# Fitting a nanobody to a helical site on a PAS domain protein

A surface that mixes charged and nonpolar side chains poses a chemical problem. Covering its nonpolar parts is generally favorable, but stripping water from the charges beside them is costly unless the binder supplies new partners. The target here, a PAS domain-containing protein from Alphaproteobacteria, presents such a surface on its helices, and the binder is a nanobody (VHH). All structures and outcomes below are computed predictions, with none measured in the laboratory.

Target sequence: MTHLDPTSFTCEKQRELYAYWLKVRGESSMPSRKDINPMDIPHLLSSIWMADVLHGDPVGFKARLFGTDLVRAFQLEATDRRLDEFSFTGGIIKRMTALVETRQPYFWKGPFPFETDDFKSYSTVSLPLSNDDKVVNIIICSVHFYS

Starting nanobody: AVQLQASGGGFVQPGGSLRLSCAASGFGFRNFDMGWFRQAPGKEREFVSAIDSNGGSTYYADSVKGRFTISRDNSKNTVYLQMNSLRAEDTATYYCARMFPGPPSRYSTSVGVGVWGQGTQVTVSS

Predicted structure:
Amino acid sequence: MTHLDPTSFTCEKQRELYAYWLKVRGESSMPSRKDINPMDIPHLLSSIWMADVLHGDPVGFKARLFGTDLVRAFQLEATDRRLDEFSFTGGIIKRMTALVETRQPYFWKGPFPFETDDFKSYSTVSLPLSNDDKVVNIIICSVHFYS
Amino acid sequence: AVQLQASGGGFVQPGGSLRLSCAASGFGFRNFDMGWFRQAPGKEREFVSAIDSNGGSTYYADSVKGRFTISRDNSKNTVYLQMNSLRAEDTATYYCARMFPGPPSRYSTSVGVGVWGQGTQVTVSS
Repeated sequence: MTHLDPTSFTCEKQRELYAYWLKVRGESSMPSRKDINPMDIPHLLSSIWMADVLHGDPVGFKARLFGTDLVRAFQLEATDRRLDEFSFTGGIIKRMTALVETRQPYFWKGPFPFETDDFKSYSTVSLPLSNDDKVVNIIICSVHFYS
Repeated sequence: AVQLQASGGGFVQPGGSLRLSCAASGFGFRNFDMGWFRQAPGKEREFVSAIDSNGGSTYYADSVKGRFTISRDNSKNTVYLQMNSLRAEDTATYYCARMFPGPPSRYSTSVGVGVWGQGTQVTVSS
């Protein structure tokens, strides 16, 4: 079983999503999409996005949900768009590809890719979902923007 | 701010009872496991008891099994420790802790994975 160190996360909302993911997966290694109920975590939804995994060679990703905090920070709406449409997503795609291959969640932080006065950094907790506890089909992510 | 506030400690004679409470705020209480730990002077903090997020499973250190009962009320964001048949060796500062969900084997080895509350002193003496 994978263990992230949630003391290293940059905000409490990331810790709460991780706790929720651990709770709903039970004895499986990954919960399914059906195990995630937005009404259990309504206060987290604005900082969350989800990606569908488009299995292929290479694997691709399509945004299924893009929370309003992310819309505001990136000044774009990514819902229903492929991640490879955007020039800044190369690192994101590499990390998500590794998640799909290993079925392991990750925490990452680094510089925000655009110049802005509001913040300089962002972090993500990215967690796999699977319908069969084998193949990752969705990634749920909590993002925090900070200086 | 995430806060845990433990209370209910005090002085009690051997064989007596106490009920500890821990009020939680600032986080989604129902999504976390909760635990009690204790620390006697000059000793390391040790696991006492844990309860899963739904209240369905409870876990106890061998030294307290049969004497202590953990419970939680998710509507009040509170976890409790009912301590019966108290002994001198139960004298310690008792801490409540927020714990990430996981298998029971992690509770005895996962000290400090969450937020610690302020302690409440329990003194058992004739």

Numbering runs sequentially along each chain and follows no antibody scheme. Residues belong to the nanobody unless marked as the target's.

In the starting model, the CDR1 loop makes backbone hydrogen bonds from G28 to target E16 and from R30 to target K23. N31 rests against target Y20, and F32 against target E16 and A19. S53 in CDR2 touches target K23, and framework V2 touches target E12. In CDR3, R98 forms a salt bridge with target E12, F100 lies among target P6, R15, Y18, A19 and L22, and P101 meets target A19, L22 and K23.

Each mutant is built from and compared with the reference, the best design so far.

## 1. F100D and R106L

With F100D and R106L, both in CDR3, predicted affinity decreases sharply. F100 covers a largely nonpolar target patch, while R106 only grazes target H3. The mutant cannot be placed reliably on the target. Trading an aromatic ring for a small carboxylate is the likelier cause, though the two mutations are not separated.

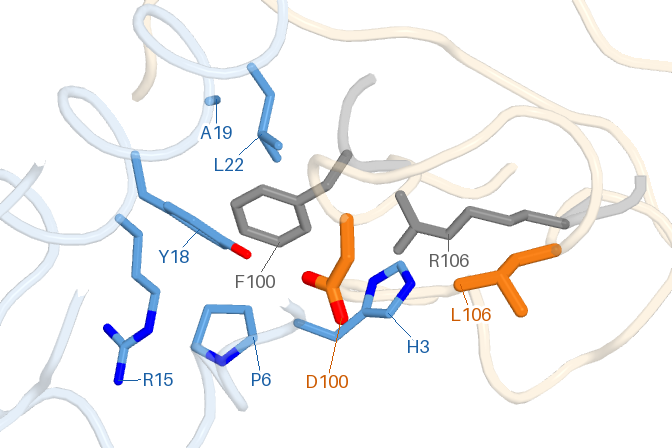
F100D and R106L laid onto the reference pose near target P6, Y18, L22 and H3, with old side chains gray, new ones orange and target residues blue. Only one of the repeated predictions is pictured each time, with dashes for its possible hydrogen bonds; some don't hold up in repeat predictions, and the text doesn't count them.

## 2. R30K

R30K in CDR1 leaves predicted affinity about level, and the reference stays. Lysine keeps the backbone hydrogen bond to target K23 and adds packing and a salt bridge with target D40. The new ion pair may only just repay the cost of displacing water.

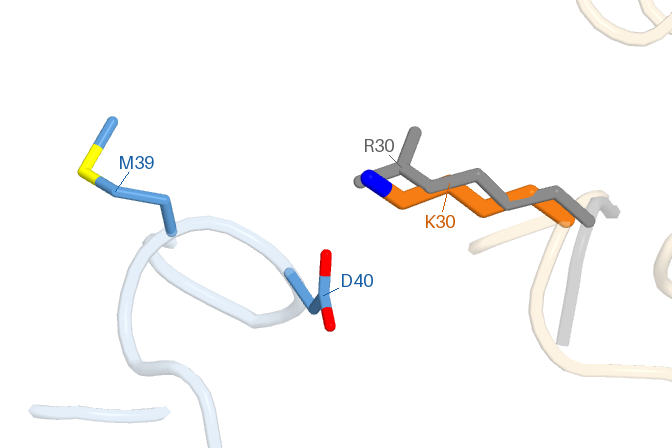
R30K beside target M39 and D40.

## 3. G28T

The CDR1 mutation G28T is superior by the score and enters the reference. Threonine retains the backbone hydrogen bond to target E16 and also bonds to it through its hydroxyl, which glycine cannot do. Nearby, N31 gains a hydrogen bond and packing with target K23. These additions plausibly explain the gain, and a branched side chain may also steady the loop.

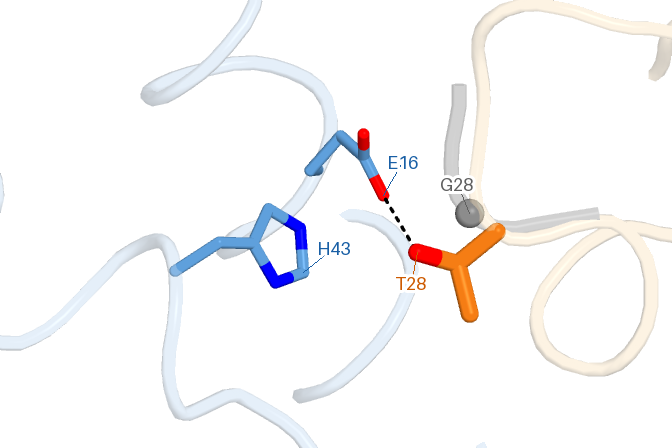
G28T with target E16 and H43.

## 4. N31L

N31L, also in CDR1, makes the modelled interaction much stronger and is carried forward. Asparagine's contacts with target K23 give way to leucine packing against target E16 and Y20. The tyrosine ring and the carbon stem of the glutamate probably suit a nonpolar neighbor.

The surroundings adjust too. T28 now leans on target H43, N54 hydrogen bonds to target K23, and R30 no longer crowds that lysine's positive charge, although R98 comes close to the like charge of target R15.

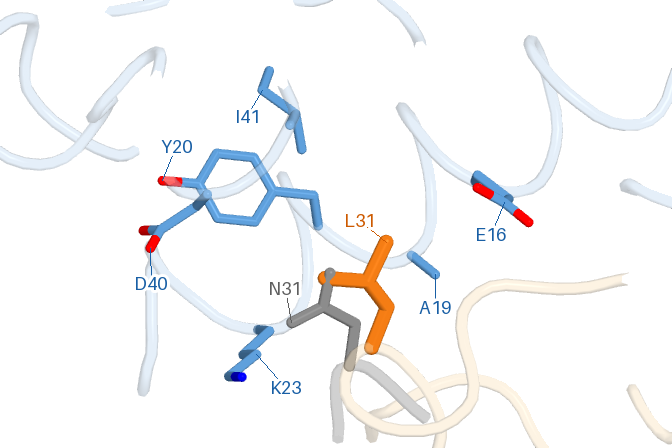
N31L among target E16, A19, Y20 and K23.

## 5. G26K and S53E

The predicted effect of G26K in CDR1 with S53E in CDR2 is strongly negative. In the reference, G26 skims target E12 and S53 rests on target K23, whereas the mutant has no dependable binding arrangement. Each new charge looks complementary to its target neighbor, so proximity to an opposite charge seems to be insufficient. Neither mutation can be singled out.

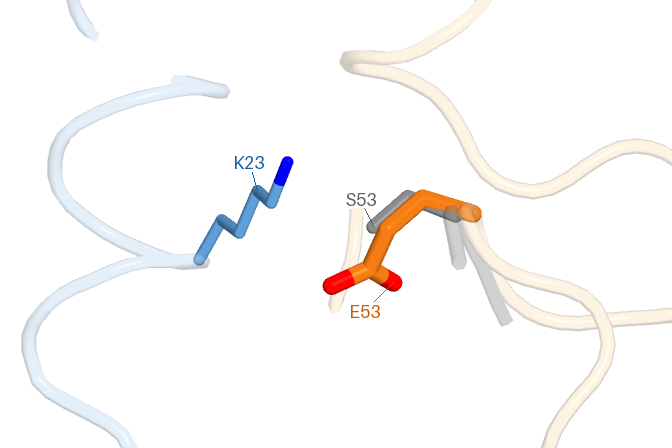
S53E next to target K23.

## 6. R98Y

R98Y in CDR3 is far inferior by the score. Arginine pairs with target E12 while sitting near target R15, and with tyrosine the model finds no convincing placement. Losing the salt bridge apparently outweighs any relief of repulsion.

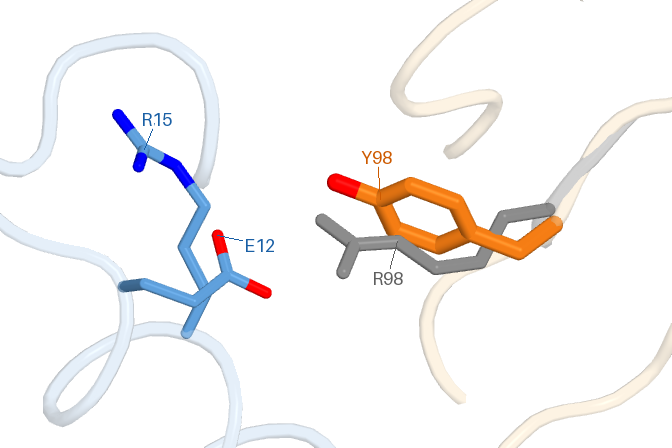
R98Y laid onto the reference pose, with target E12 and R15.

## 7. G114D

Predicted affinity increases with G114D in CDR3, and this mutant becomes the reference. Glycine only brushes target T7, and aspartate makes similarly marginal contact with target T7 and R15. The contacts do not explain the gain, though a negative charge near target R15 could help electrostatically.

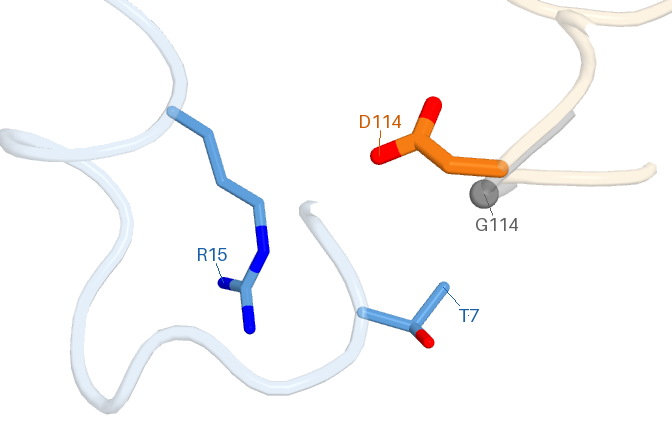
G114D near target T7 and R15.

## 8. R98H

With R98H, the modelled interaction gets much weaker. The CDR3 salt bridge to target E12 shrinks to a glancing contact, and L31 loses its packing against target E16. Histidine is shorter than arginine and mostly uncharged at neutral pH, so, like tyrosine, it is probably a poor partner for target E12.

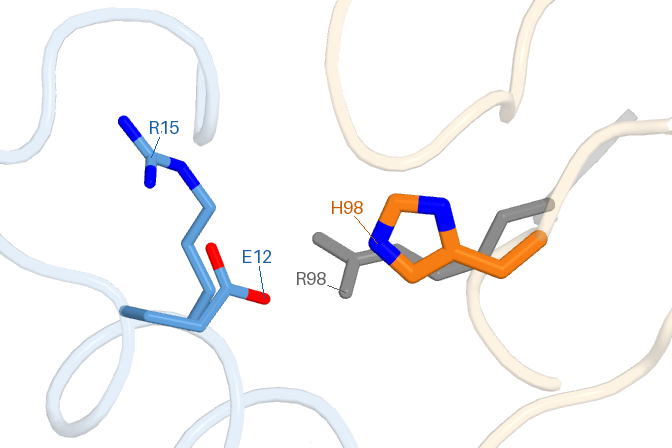
R98H with target E12 and R15.

## 9. D52N and F100Y

D52N in CDR2 and F100Y in CDR3 together have a positive predicted effect, and both join the reference. Position 52 has no persistent target contact before or after. Tyrosine covers the same target residues as phenylalanine: P6, R15, Y18, A19 and L22. The pair removes a negative charge and adds a hydroxyl, but the contacts do not reveal which change matters.

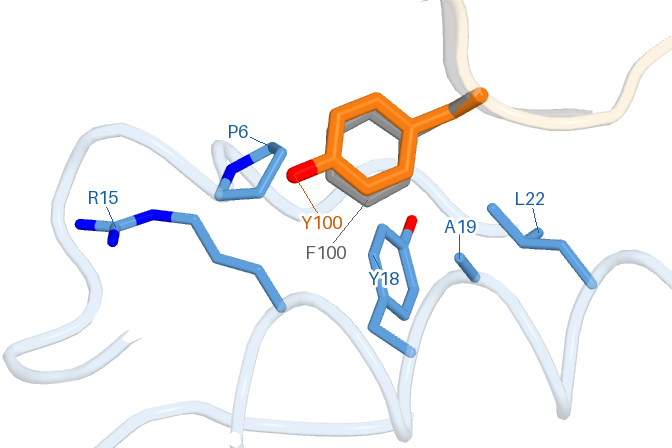
F100Y among target P6, R15, Y18, A19 and L22.

## 10. Y100F and P101R

Combining Y100F and P101R in CDR3 decreases predicted affinity greatly. Phenylalanine preserves the ring's contacts, but arginine holds none of proline's packing on target A19, L22 and K23. Suspicion therefore falls on P101R, although it is not tested alone. A long, flexible cation seems a poor substitute for a compact ring beside a target lysine.

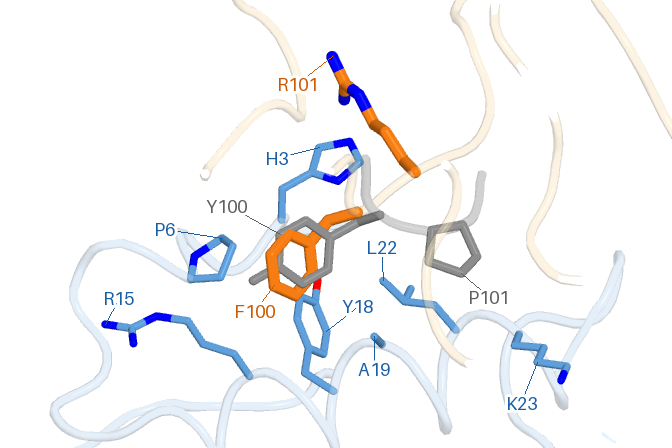
Y100F and P101R with target P6, Y18, A19, L22 and K23.

## 11. T28N and R98N

The mutant carrying T28N in CDR1 and R98N in CDR3 is inferior by a wide margin in the score. In the current reference, T28 hydrogen bonds to target E16 and H43, and R98 pairs with target E12. The mutant's position on the target is too uncertain to assign contacts. Both mutations alter polar anchors, so either could contribute.

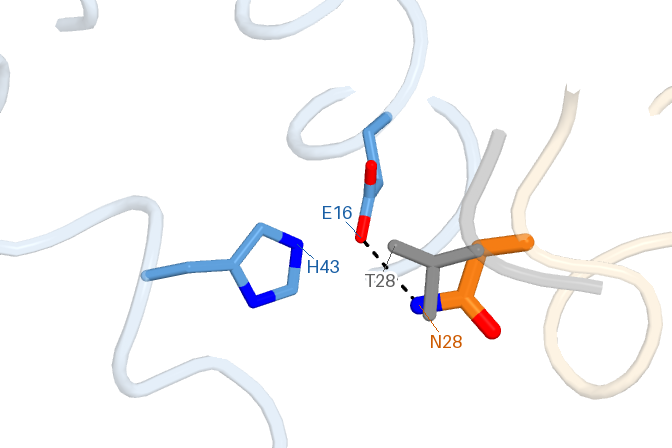
T28N beside target E16 and H43.

## 12. T28R

T28R weakens the modelled interaction. Arginine keeps this CDR1 position's backbone bond to target E16 and its packing on target H43, but threonine's side-chain hydrogen bonds to both disappear. A short, well-placed hydroxyl appears more useful here than a positive charge on a long chain, even next to a glutamate.

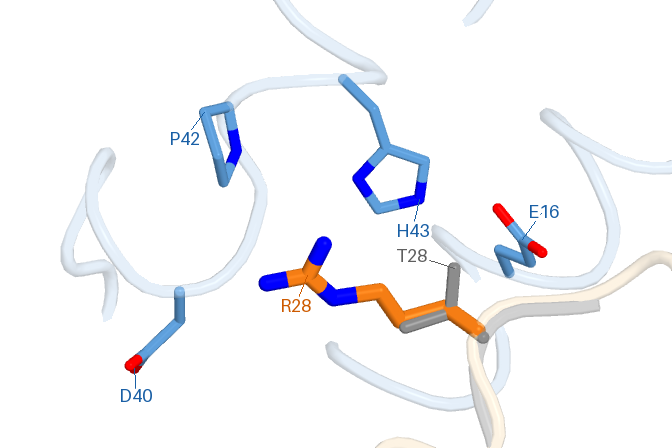
T28R with target E16, D40, P42 and H43.

## 13. R30W and F32D

For R30W with F32D, both in CDR1, the predicted effect is large and negative. In the reference, R30 hydrogen bonds to the backbone of target D40, and F32 lies against target E16 and A19. No trustworthy complex emerges for the mutant. Aspartate may repel target E16, and tryptophan may fit poorly, but their shares are unresolved.

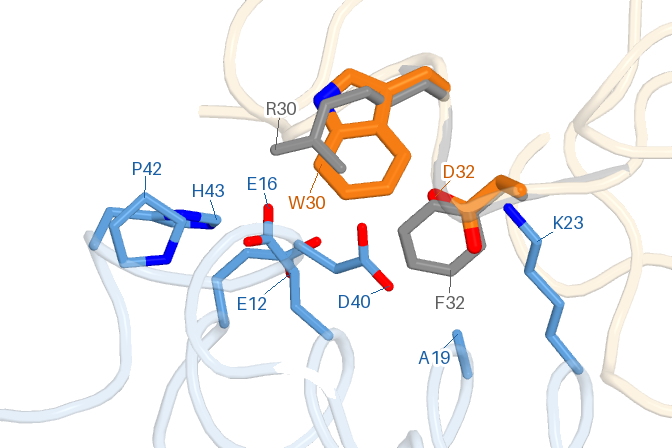
R30W and F32D laid onto the reference pose near target E16, A19, K23 and D40.

## 14. R98N

R98N alone brings a steep decrease in predicted affinity. Asparagine makes no lasting target contact, so the salt bridge to target E12 is gone. V2 also loses its packing on that glutamate, and the negative D114 now sits close to it. This mutation could by itself account for mutant 11. Tyrosine, histidine and asparagine all fare badly here, suggesting a need for arginine's charge and reach.

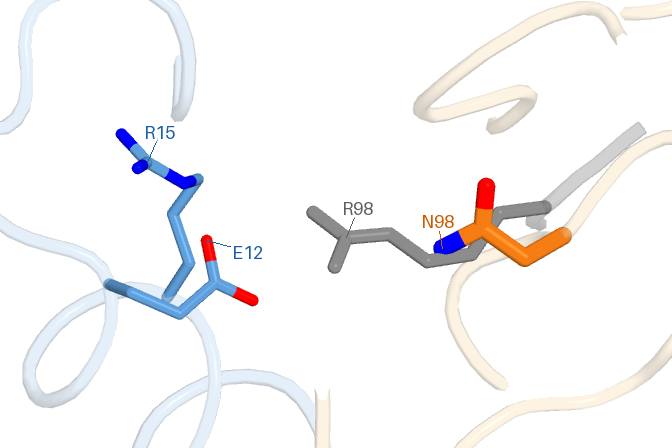
R98N with target E12 and R15.

## 15. Y100P

The modelled interaction becomes far weaker with Y100P in CDR3. Tyrosine's broad packing dwindles to faint contact with target P6 and L22. T28 also stops packing on target H43, as does S53 on target K23. Proline is probably too small to cover the patch and may distort the loop.

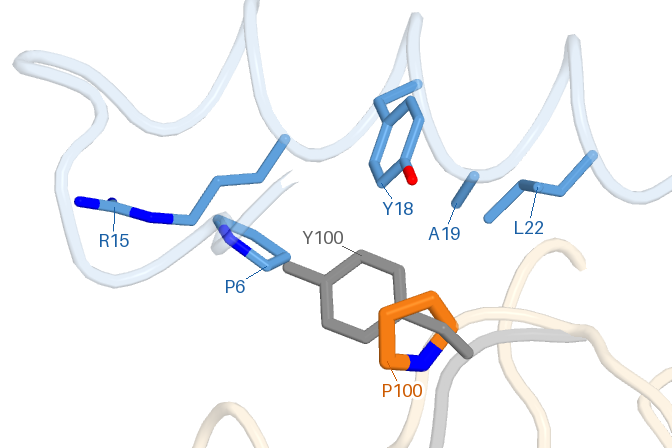
Y100P among target P6, R15, Y18, A19 and L22.

## 16. G26Y

G26Y in CDR1 is essentially neutral by the score and is not kept. Tyrosine, like glycine, scarcely reaches target E12, so the added ring seems to find nothing useful to cover.

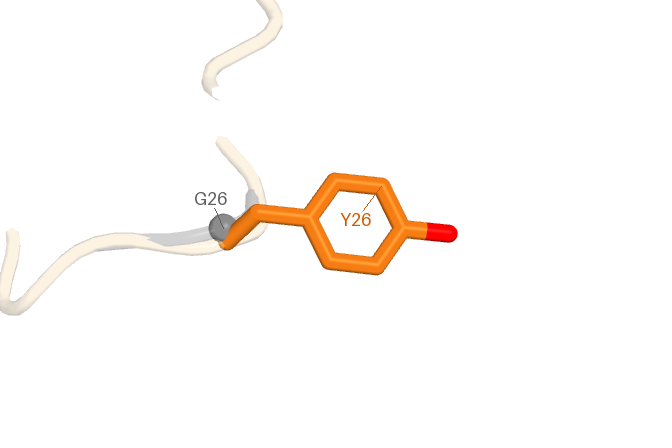
G26Y, with no target residue close enough to be drawn.

## The resulting design

The best design overall is mutant 9, which carries G28T, N31L, D52N, F100Y and G114D. It is far superior to the start by the score, and its interface is predicted with confidence.

Final nanobody: AVQLQASGGGFVQPGGSLRLSCAASGFTFRLFDMGWFRQAPGKEREFVSAINSNGGSTYYADSVKGRFTISRDNSKNTVYLQMNSLRAEDTATYYCARMYPGPPSRYSTSVGVDVWGQGTQVTVSS

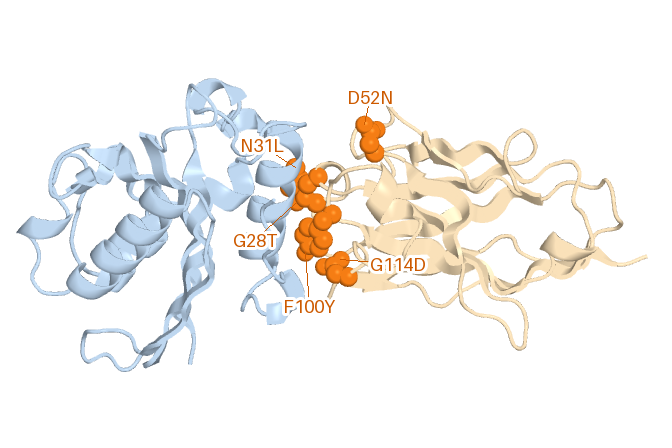
The whole final complex, with the target pale blue, the nanobody pale orange and side chains that differ from the start as orange spheres.

## What this target wants from a binder

In CDR3, the predictions favor arginine at 98 to pair with target E12, and an aromatic ring at 100 over target P6, R15, Y18, A19 and L22. A compact proline at 101 probably extends that packing. Aspartate is preferred to glycine at 114, and N52 with Y100 is favored as a pair, in both cases without a clear explanation from contacts.

In CDR1, they favor threonine at 28 for hydrogen bonds to target E16 and H43, and nonpolar leucine at 31 against target E16 and Y20. F32, along with S53 in CDR2, looks worth keeping, though the evidence comes from paired mutations. Tyrosine at 26 and lysine at 30 are tolerated without benefit.

The predictions argue against removing the charge at 98 or the aromatic ring at 100, and against replacing a well-fitted neutral side chain with a charged one merely because an opposite charge lies nearby.